# Minibinder substitutions against a Paenibacillus DUF2500 domain-containing protein

The starting design is an 88-residue minibinder that lays a helix and part of a sheet against its target, a DUF2500 domain-containing protein from Paenibacillus. Every structure and outcome here is a computed prediction, not a laboratory result.

Target sequence: MENLHFTVERMKLMGIVKTIGAGLSNQAAERVQRSCKVVDKRTRVRGGSGDFSASTYYYITFEFDGGERMELEVKDTDFGMIVIGDRGELHYKGTRFLEFVRVMEA

Starting binder sequence: ELLFSLPISEEVRELIKDNWDIVADYYFYLAGMDLRDQGIEVIGKTDPVPKSDNRIELRIRVERNGEVRIYTLIFEIVGNRLLIYLRQ

In silico complex, binder last:
């Protein structure tokens, strides 16, 4: 019963995220998948005055084969899960981070 | 000013009504990236204020070229559509 409730909450979140993402997708760029290493993480804080809460932005820098680097904004939850030194596959579309699939060493 | 209009299923409509915080959070993440690439930045927002089961409002501070303006941002369900729009 507890696993069923967890599954329903997960499906609920995924449905909302997919709906927002589909509605906001305005890029013509194709989805790209590239092997990479995580080389840096940073945050940026803006605002925070009176009744207005500050905005915090989260960025991860990925390094590809040949040394090219790309910094992408990520969601706070992804930022918390991805660690400098992780290797894996980066999925992105134009400048939009989609996911990072970590390759675990066997 | 209308920013976003999306047809939604009845199931998604009911999910949104119970999860406005998640909807707003993901909207700011996704739309904010595109705006920042254009030099437009949301630099502050208030907590959402429910107006009905189908509508929330919040104030946002928006910066462009060093100039700051305050808008009311509205998330609203009308029929089977999610609408997001600004009011000064």

Binder residues Phe4, Leu15, Ile22, Tyr26, Tyr27 and Leu30 cover a largely nonpolar helical face of the target, including its Leu13, Ile16, Val17, Ile20 and Leu24. From the binder's first helix, Tyr29 lies against target Glu73, Val74 and Lys75, flanked by salt bridges. The binder's second strand hydrogen-bonds along target Ser53, Ser55 and Tyr57, while binder Thr46, Arg59, Arg61 and Ile70 gather around target Phe52.

Each variant is built from and compared with the parent, the best design up to that point. Residues belong to the binder unless marked as the target's.

## Y27M and E41D

When Y27M and E41D are applied, predicted binding stays about the same. Tyr27, in the first helix, rests on target Leu24, whereas methionine finds no lasting partner. In the second strand, Asp41 keeps the salt bridges to target Arg44 and Arg46 but gives up glutamate's packing and its hydrogen bond to target Tyr57. New contacts elsewhere, including a salt bridge from Asp37 to target Arg96, may offset the losses. Neither substitution is kept.

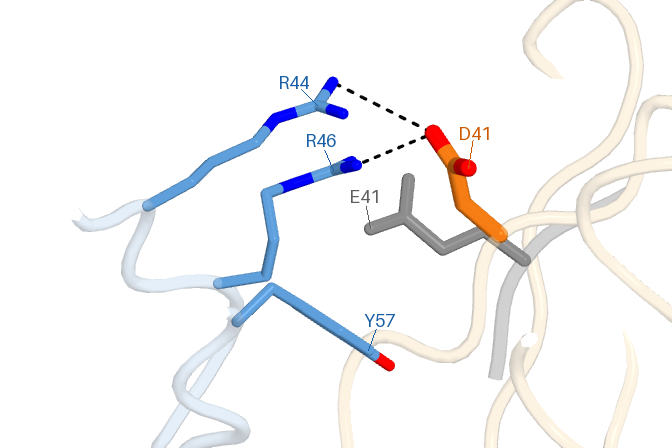
E41D beside target Arg44, Arg46 and Tyr57, with the old side chain gray, the new one orange and target residues blue. Here and below, any dashes link polar atoms that lie close in one sampled model; a bond that most other predictions lack is treated as absent in the text.

## G44W

For the G44W variant, we'd expect binding to be far weaker than the parent's. Gly44, in the second strand, only grazes target Phe52, Ser53 and Ser55, and with tryptophan the binder has no reliable placement. Glycine's lack of a side chain probably lets the backbones approach closely, leaving no room for a large ring.

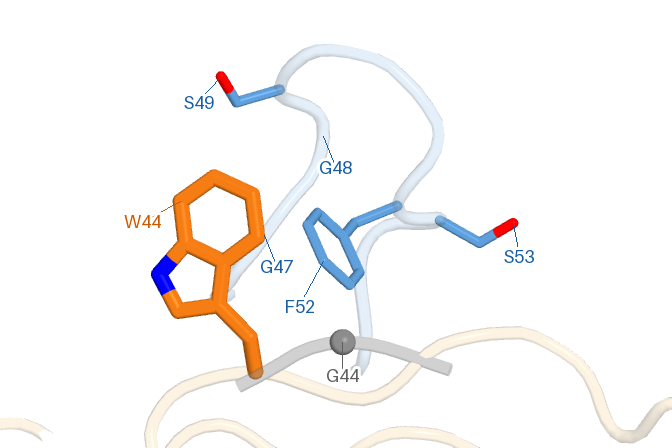
G44W with target Gly47, Gly48, Ser49, Phe52 and Ser53.

## R61G

The predicted binding outcome for R61G, relative to the parent, is a large loss. Arg61 reaches from the fourth strand to lie against target Phe52, and the variant yields no trustworthy complex. Glycine removes that packing surface and may also loosen the sheet, since it favors strands poorly.

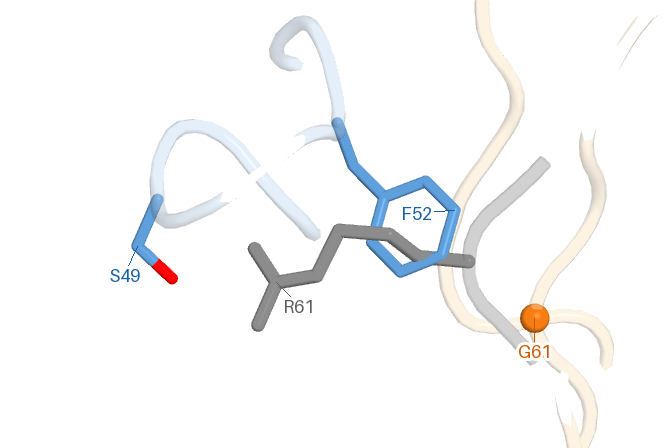
R61G near target Ser49 and Phe52.

## Y27F and Y29Q

The variant with Y27F and Y29Q is predicted to bind much less tightly than the parent. Tyr27 touches target Leu24, while Tyr29 covers target Glu73 through Lys75 and hydrogen-bonds to the backbone there. The variant's position on the target is uncertain. Losing the ring at 29 is the larger chemical change and the likelier cause, but the pair does not separate the effects.

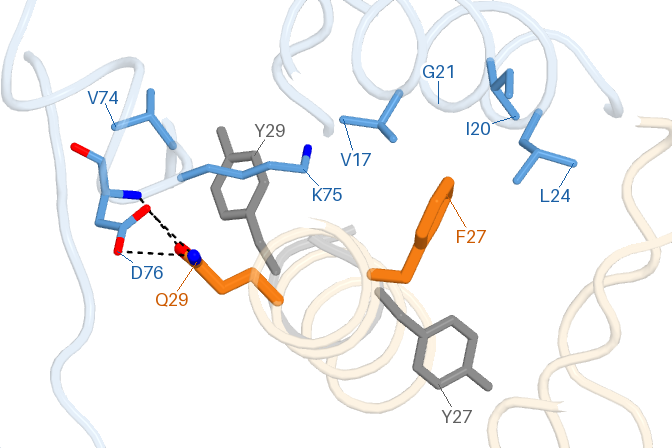
Y29Q and Y27F among target Val17, Ile20, Leu24, Val74 and Lys75.

## A31Y and I43Q

Adding A31Y and I43Q is expected to make binding much weaker. Ala31, in the first helix, just brushes target Leu24, and Ile43, in the second strand, leans on target Arg46. No dependable bound arrangement emerges. Tyrosine could crowd the target helix, or glutamine could forfeit the packing and strand support of a branched side chain.

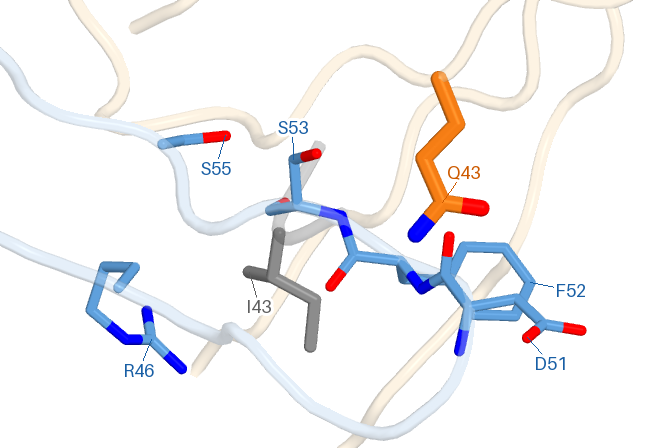
I43Q laid onto the parent's pose, with target Arg46, Phe52, Ser53 and Ser55.

## Y26D and D37S

Y26D and D37S together produce far looser modelled binding than the parent's. Both sit in the first helix, where Tyr26 spans target Val17 and Lys75 and Asp37 hydrogen-bonds to target Thr95. The variant cannot be placed with confidence. Putting a charge beside a nonpolar target residue is plausibly costly, though the change at 37 may contribute.

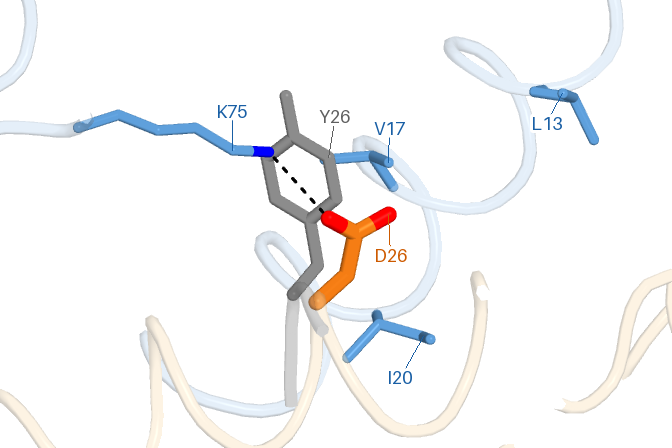
Y26D with target Leu13, Val17, Ile20 and Lys75.

## Y29D and R61V

When Y29D and R61V are applied, the predicted hold on the target weakens sharply. The substitutions remove the ring lying on target Glu73 through Lys75 and the long side chain against target Phe52, and no clear binding mode remains. Aspartate may be repelled by target Glu73, and valine may be too short to replace arginine.

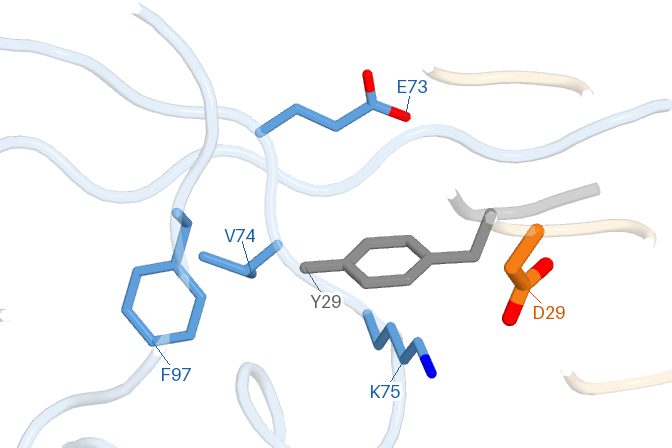
Y29D with target Glu73, Val74, Lys75 and Phe97.

## L15A

For the L15A variant, we'd expect binding to be stronger than the parent's. In the first helix, alanine touches target Lys12 and Ile16 just as leucine does, and Val12 gains contact with target Gly15. The smaller side chain may let the binder and target helices settle closer together. L15A is carried forward in the new parent.

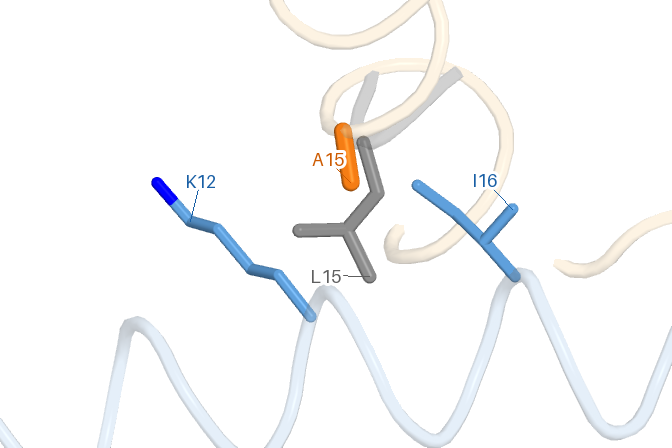
L15A beside target Lys12 and Ile16.

## R61K

Against the new parent, the computed binding outcome for R61K is a loss. Lysine still lies on target Phe52 and adds a hydrogen bond to target Ser49, but Glu41 loses its hydrogen bond to target Tyr57. Positive charge alone seems insufficient here, perhaps because arginine's flat guanidinium group suits an aromatic ring better.

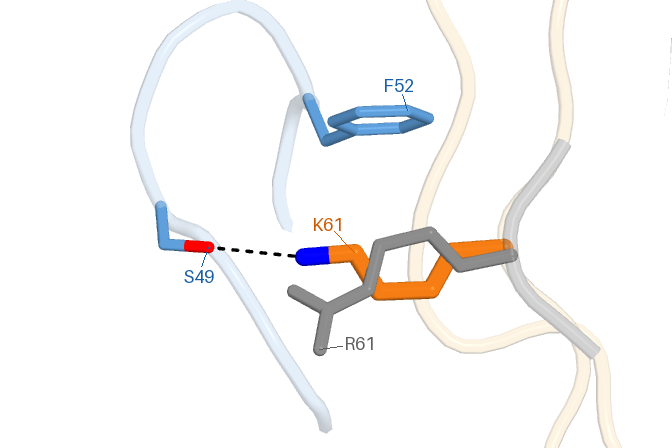
R61K near target Ser49 and Phe52.

## Y29L

The Y29L variant is predicted to bind far less tightly than the parent. Leucine has neither the ring that covers target Glu73 through Lys75 nor a hydroxyl to offer the backbone there, and the complex becomes poorly defined. This substitution isolates position 29 and suggests that nonpolar bulk cannot replace tyrosine, although it leaves open whether the ring or the hydroxyl matters more.

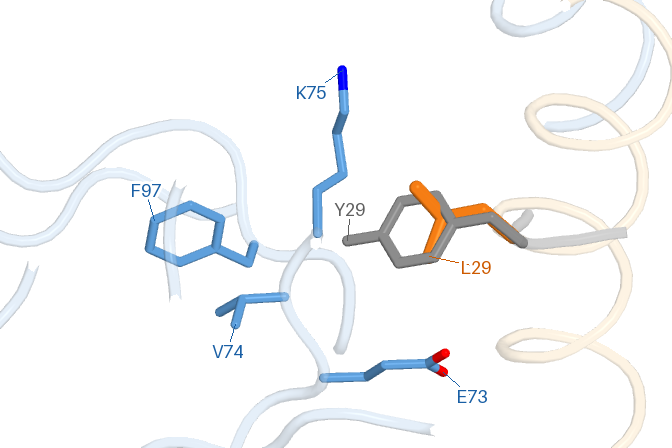
Y29L with target Glu73, Val74, Lys75 and Phe97.

## V12A and D25E

Adding V12A and D25E is expected to make binding weaker. Val12 nestles against target Gly15, Ile16 and Thr19, whereas alanine scarcely reaches target Ile16, and nearby Ala15 loses its contacts too. Further along the helix, Glu25 keeps the salt bridge to target Lys75 and adds packing there, but remains near the like charge of target Asp76. Thinner packing early in the helix may outweigh new contacts at Leu6 and Tyr27, though neither substitution is tested alone.

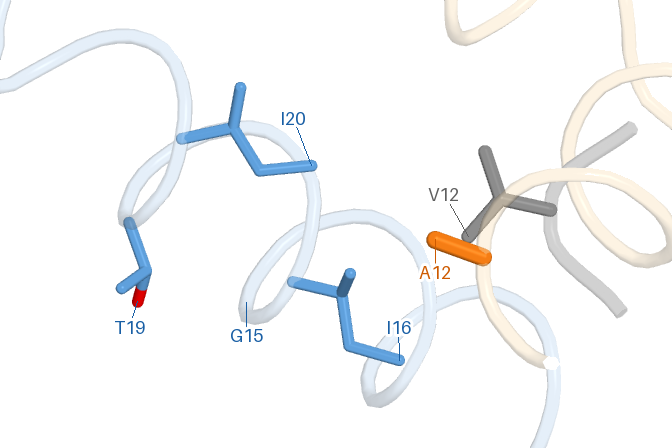
V12A with target Gly15, Ile16, Thr19 and Ile20.

## G44M

Compared with the parent, G44M produces much looser predicted binding. Glycine passes lightly by target Phe52, Ser53 and Ser55, while methionine leaves the binder without a convincing fit. A flexible side chain thus fares like rigid tryptophan, supporting the inference that there is very little room here.

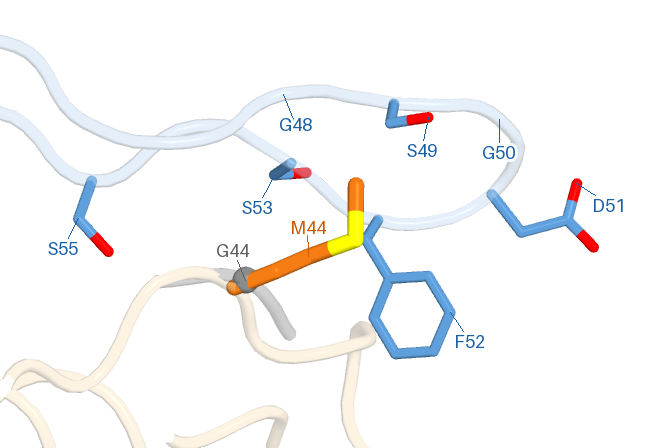
G44M laid onto the parent's pose, with target Gly48 through Ser53 and Ser55.

## N19F and L30K

The modelled binding outcome for N19F with L30K is a large loss relative to the parent. In the first helix, Asn19 touches target Ile16, while phenylalanine meets target Glu9 and Leu13 instead. Leu30 sits against target Ile20, Leu24 and Arg96, but lysine only skims target Ser25. A positive charge probably suits that nonpolar, arginine-edged patch poorly, although Phe19 may also shift the helix.

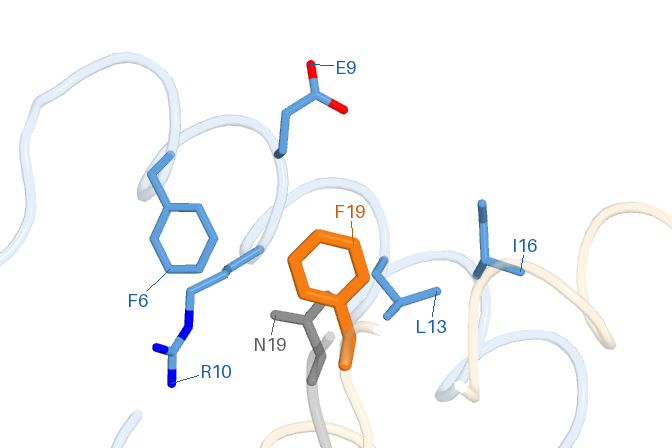
N19F with target Phe6, Glu9, Arg10, Leu13 and Ile16.

## Y26A and R59E

The variant with Y26A and R59E is predicted to bind much less tightly than the parent. Tyr26 contacts target Val17, Ile20 and Lys75, and Arg59, in the fourth strand, flanks target Phe52. With both replaced, the bound geometry is unresolved. Alanine likely leaves a gap, and glutamate may be a poorer partner for the target's ring; either could account for the drop.

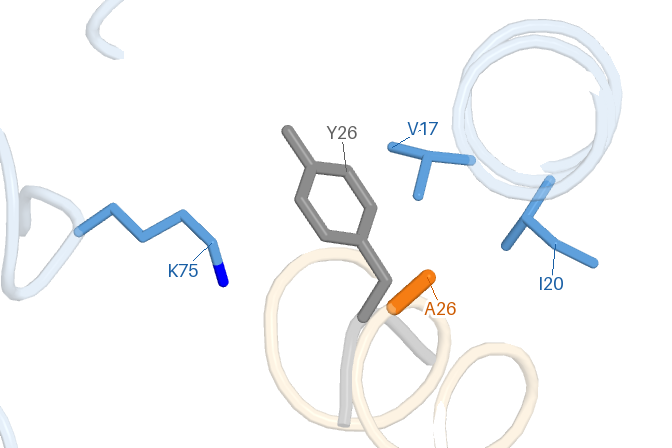
Y26A with target Val17, Ile20 and Lys75.

## K45Q and E63D

Adding K45Q and E63D is expected to weaken binding. Position 45, in the second strand, keeps its backbone hydrogen bond with target Ser53. Position 63, in the fourth, keeps its salt bridge with target Arg46 despite the shorter side chain. The contacts do not explain this loss.

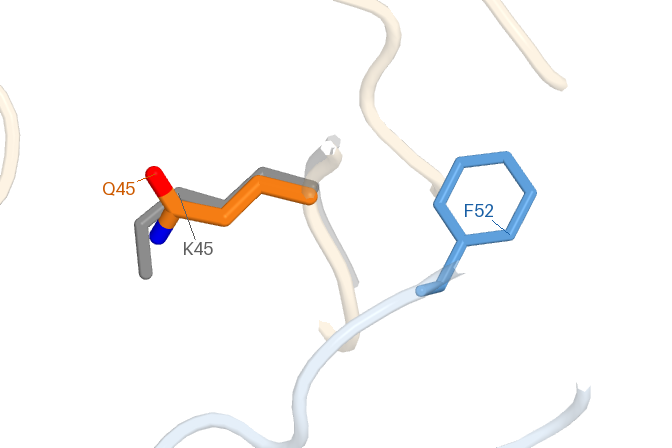
K45Q beside target Phe52.

## K45S and P50K

Compared with the parent, K45S and P50K produce tighter predicted binding. Ser45 retains the backbone bond with target Ser53, and position 50, in the third strand, has no persistent target contact before or after. The differences lie elsewhere: Leu6 reaches target Ile20, Asn19 hydrogen-bonds to target Arg10, Ala15 trades target Lys12 and Ile16 for target Leu13, and Val12 leaves target Gly15.

Removing a proline may relax the strand and reseat the binder, but neither substitution can be credited alone. Both join L15A in the new parent.

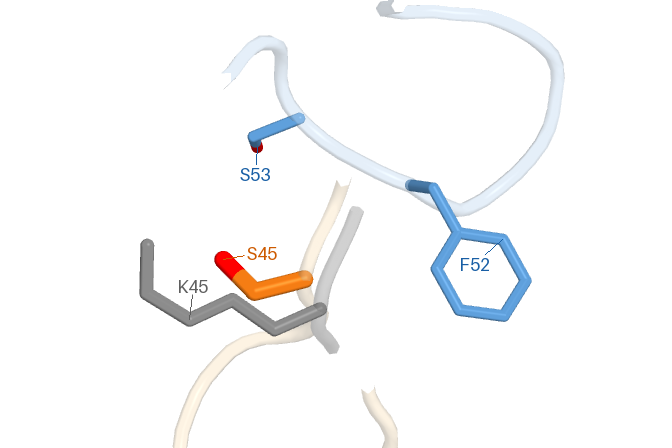
K45S beside target Phe52 and Ser53.

## I22F and Y26R

The variant with I22F and Y26R is expected to bind far more weakly than the new parent. Ile22 rests on target Arg10 and Leu13, and Tyr26, a helical turn away, on target Val17, Lys18 and Lys75. The variant has no well-supported pose. Phenylalanine may be too bulky, and arginine brings positive charge close to the target's lysines.

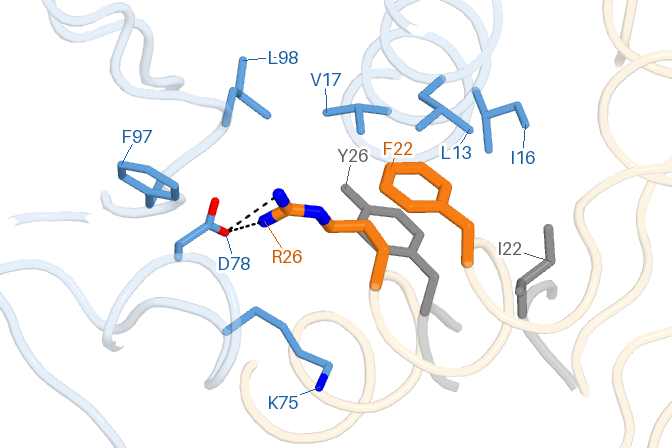
Y26R and I22F among target Leu13, Ile16, Val17, Lys75 and Phe97.

## I43V and S45K

I43V and S45K produce looser modelled binding than the parent's. Valine still touches target Arg46, and the restored Lys45 keeps the backbone bond with target Ser53. However, the recently gained contacts of Leu6, Ala15 and Asn19 disappear, while Leu6, Ile8 and Val12 pick up target Gly23, Thr19 and Gly15, respectively. This partial reversal is consistent with a role for Ser45, but trimming Ile43 could also be responsible. Neither substitution is kept.

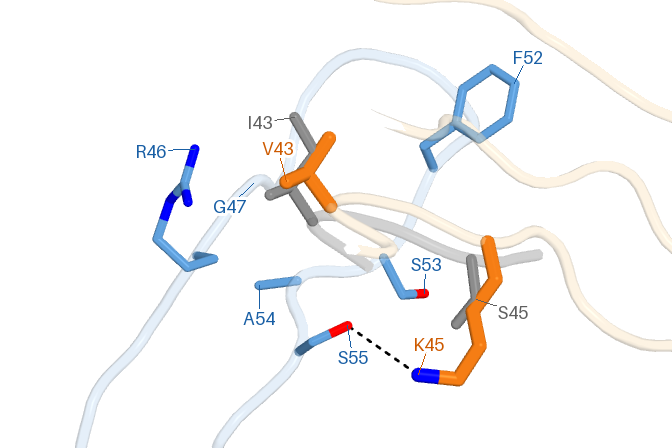
I43V and S45K with target Arg46, Phe52, Ser53 and Ser55.

## The resulting design: L15A, K45S and P50K

The best design overall carries L15A, K45S and P50K. It is predicted to bind far better than the starting design, and its interface is modelled with confidence.

Final binder sequence: ELLFSLPISEEVREAIKDNWDIVADYYFYLAGMDLRDQGIEVIGSTDPVKKSDNRIELRIRVERNGEVRIYTLIFEIVGNRLLIYLRQ

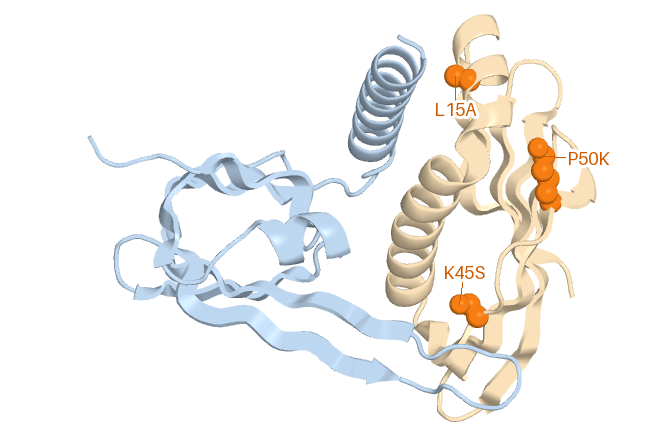
The whole final complex, with the target pale blue, the binder pale orange and side chains that differ from the start as orange spheres.

## What this target wants from a binder

Along the binder's first helix, the predictions favor tyrosine at 29 against target Glu73 through Lys75, and the smaller alanine over leucine at 15. They also support nonpolar packing from Val12, Ile22 and Leu30 and an aromatic ring at 26, though that evidence comes only from paired substitutions. Around this patch, the final model has salt bridges from Asp21, Asp25, Arg36 and Asp37 to target Arg10, Lys75, Glu73 and Arg96, respectively.

In the sheet, the predictions favor glycine at 44, where the backbone bonds to target Ser55, and arginine at 61 against target Phe52. The best design also keeps Arg59 by that ring, Ile43 on target Arg46, and glutamates at 41 and 63 facing the target's Arg44 and Arg46 patch. Ser45 and Lys50 are favored as a pair.

The predictions argue against bulk at 44, replacing Tyr29, and swapping Arg61 even for lysine. With less certainty, they also argue against charged residues at 26 or 30 and against trimming Val12 or Tyr26 to alanine.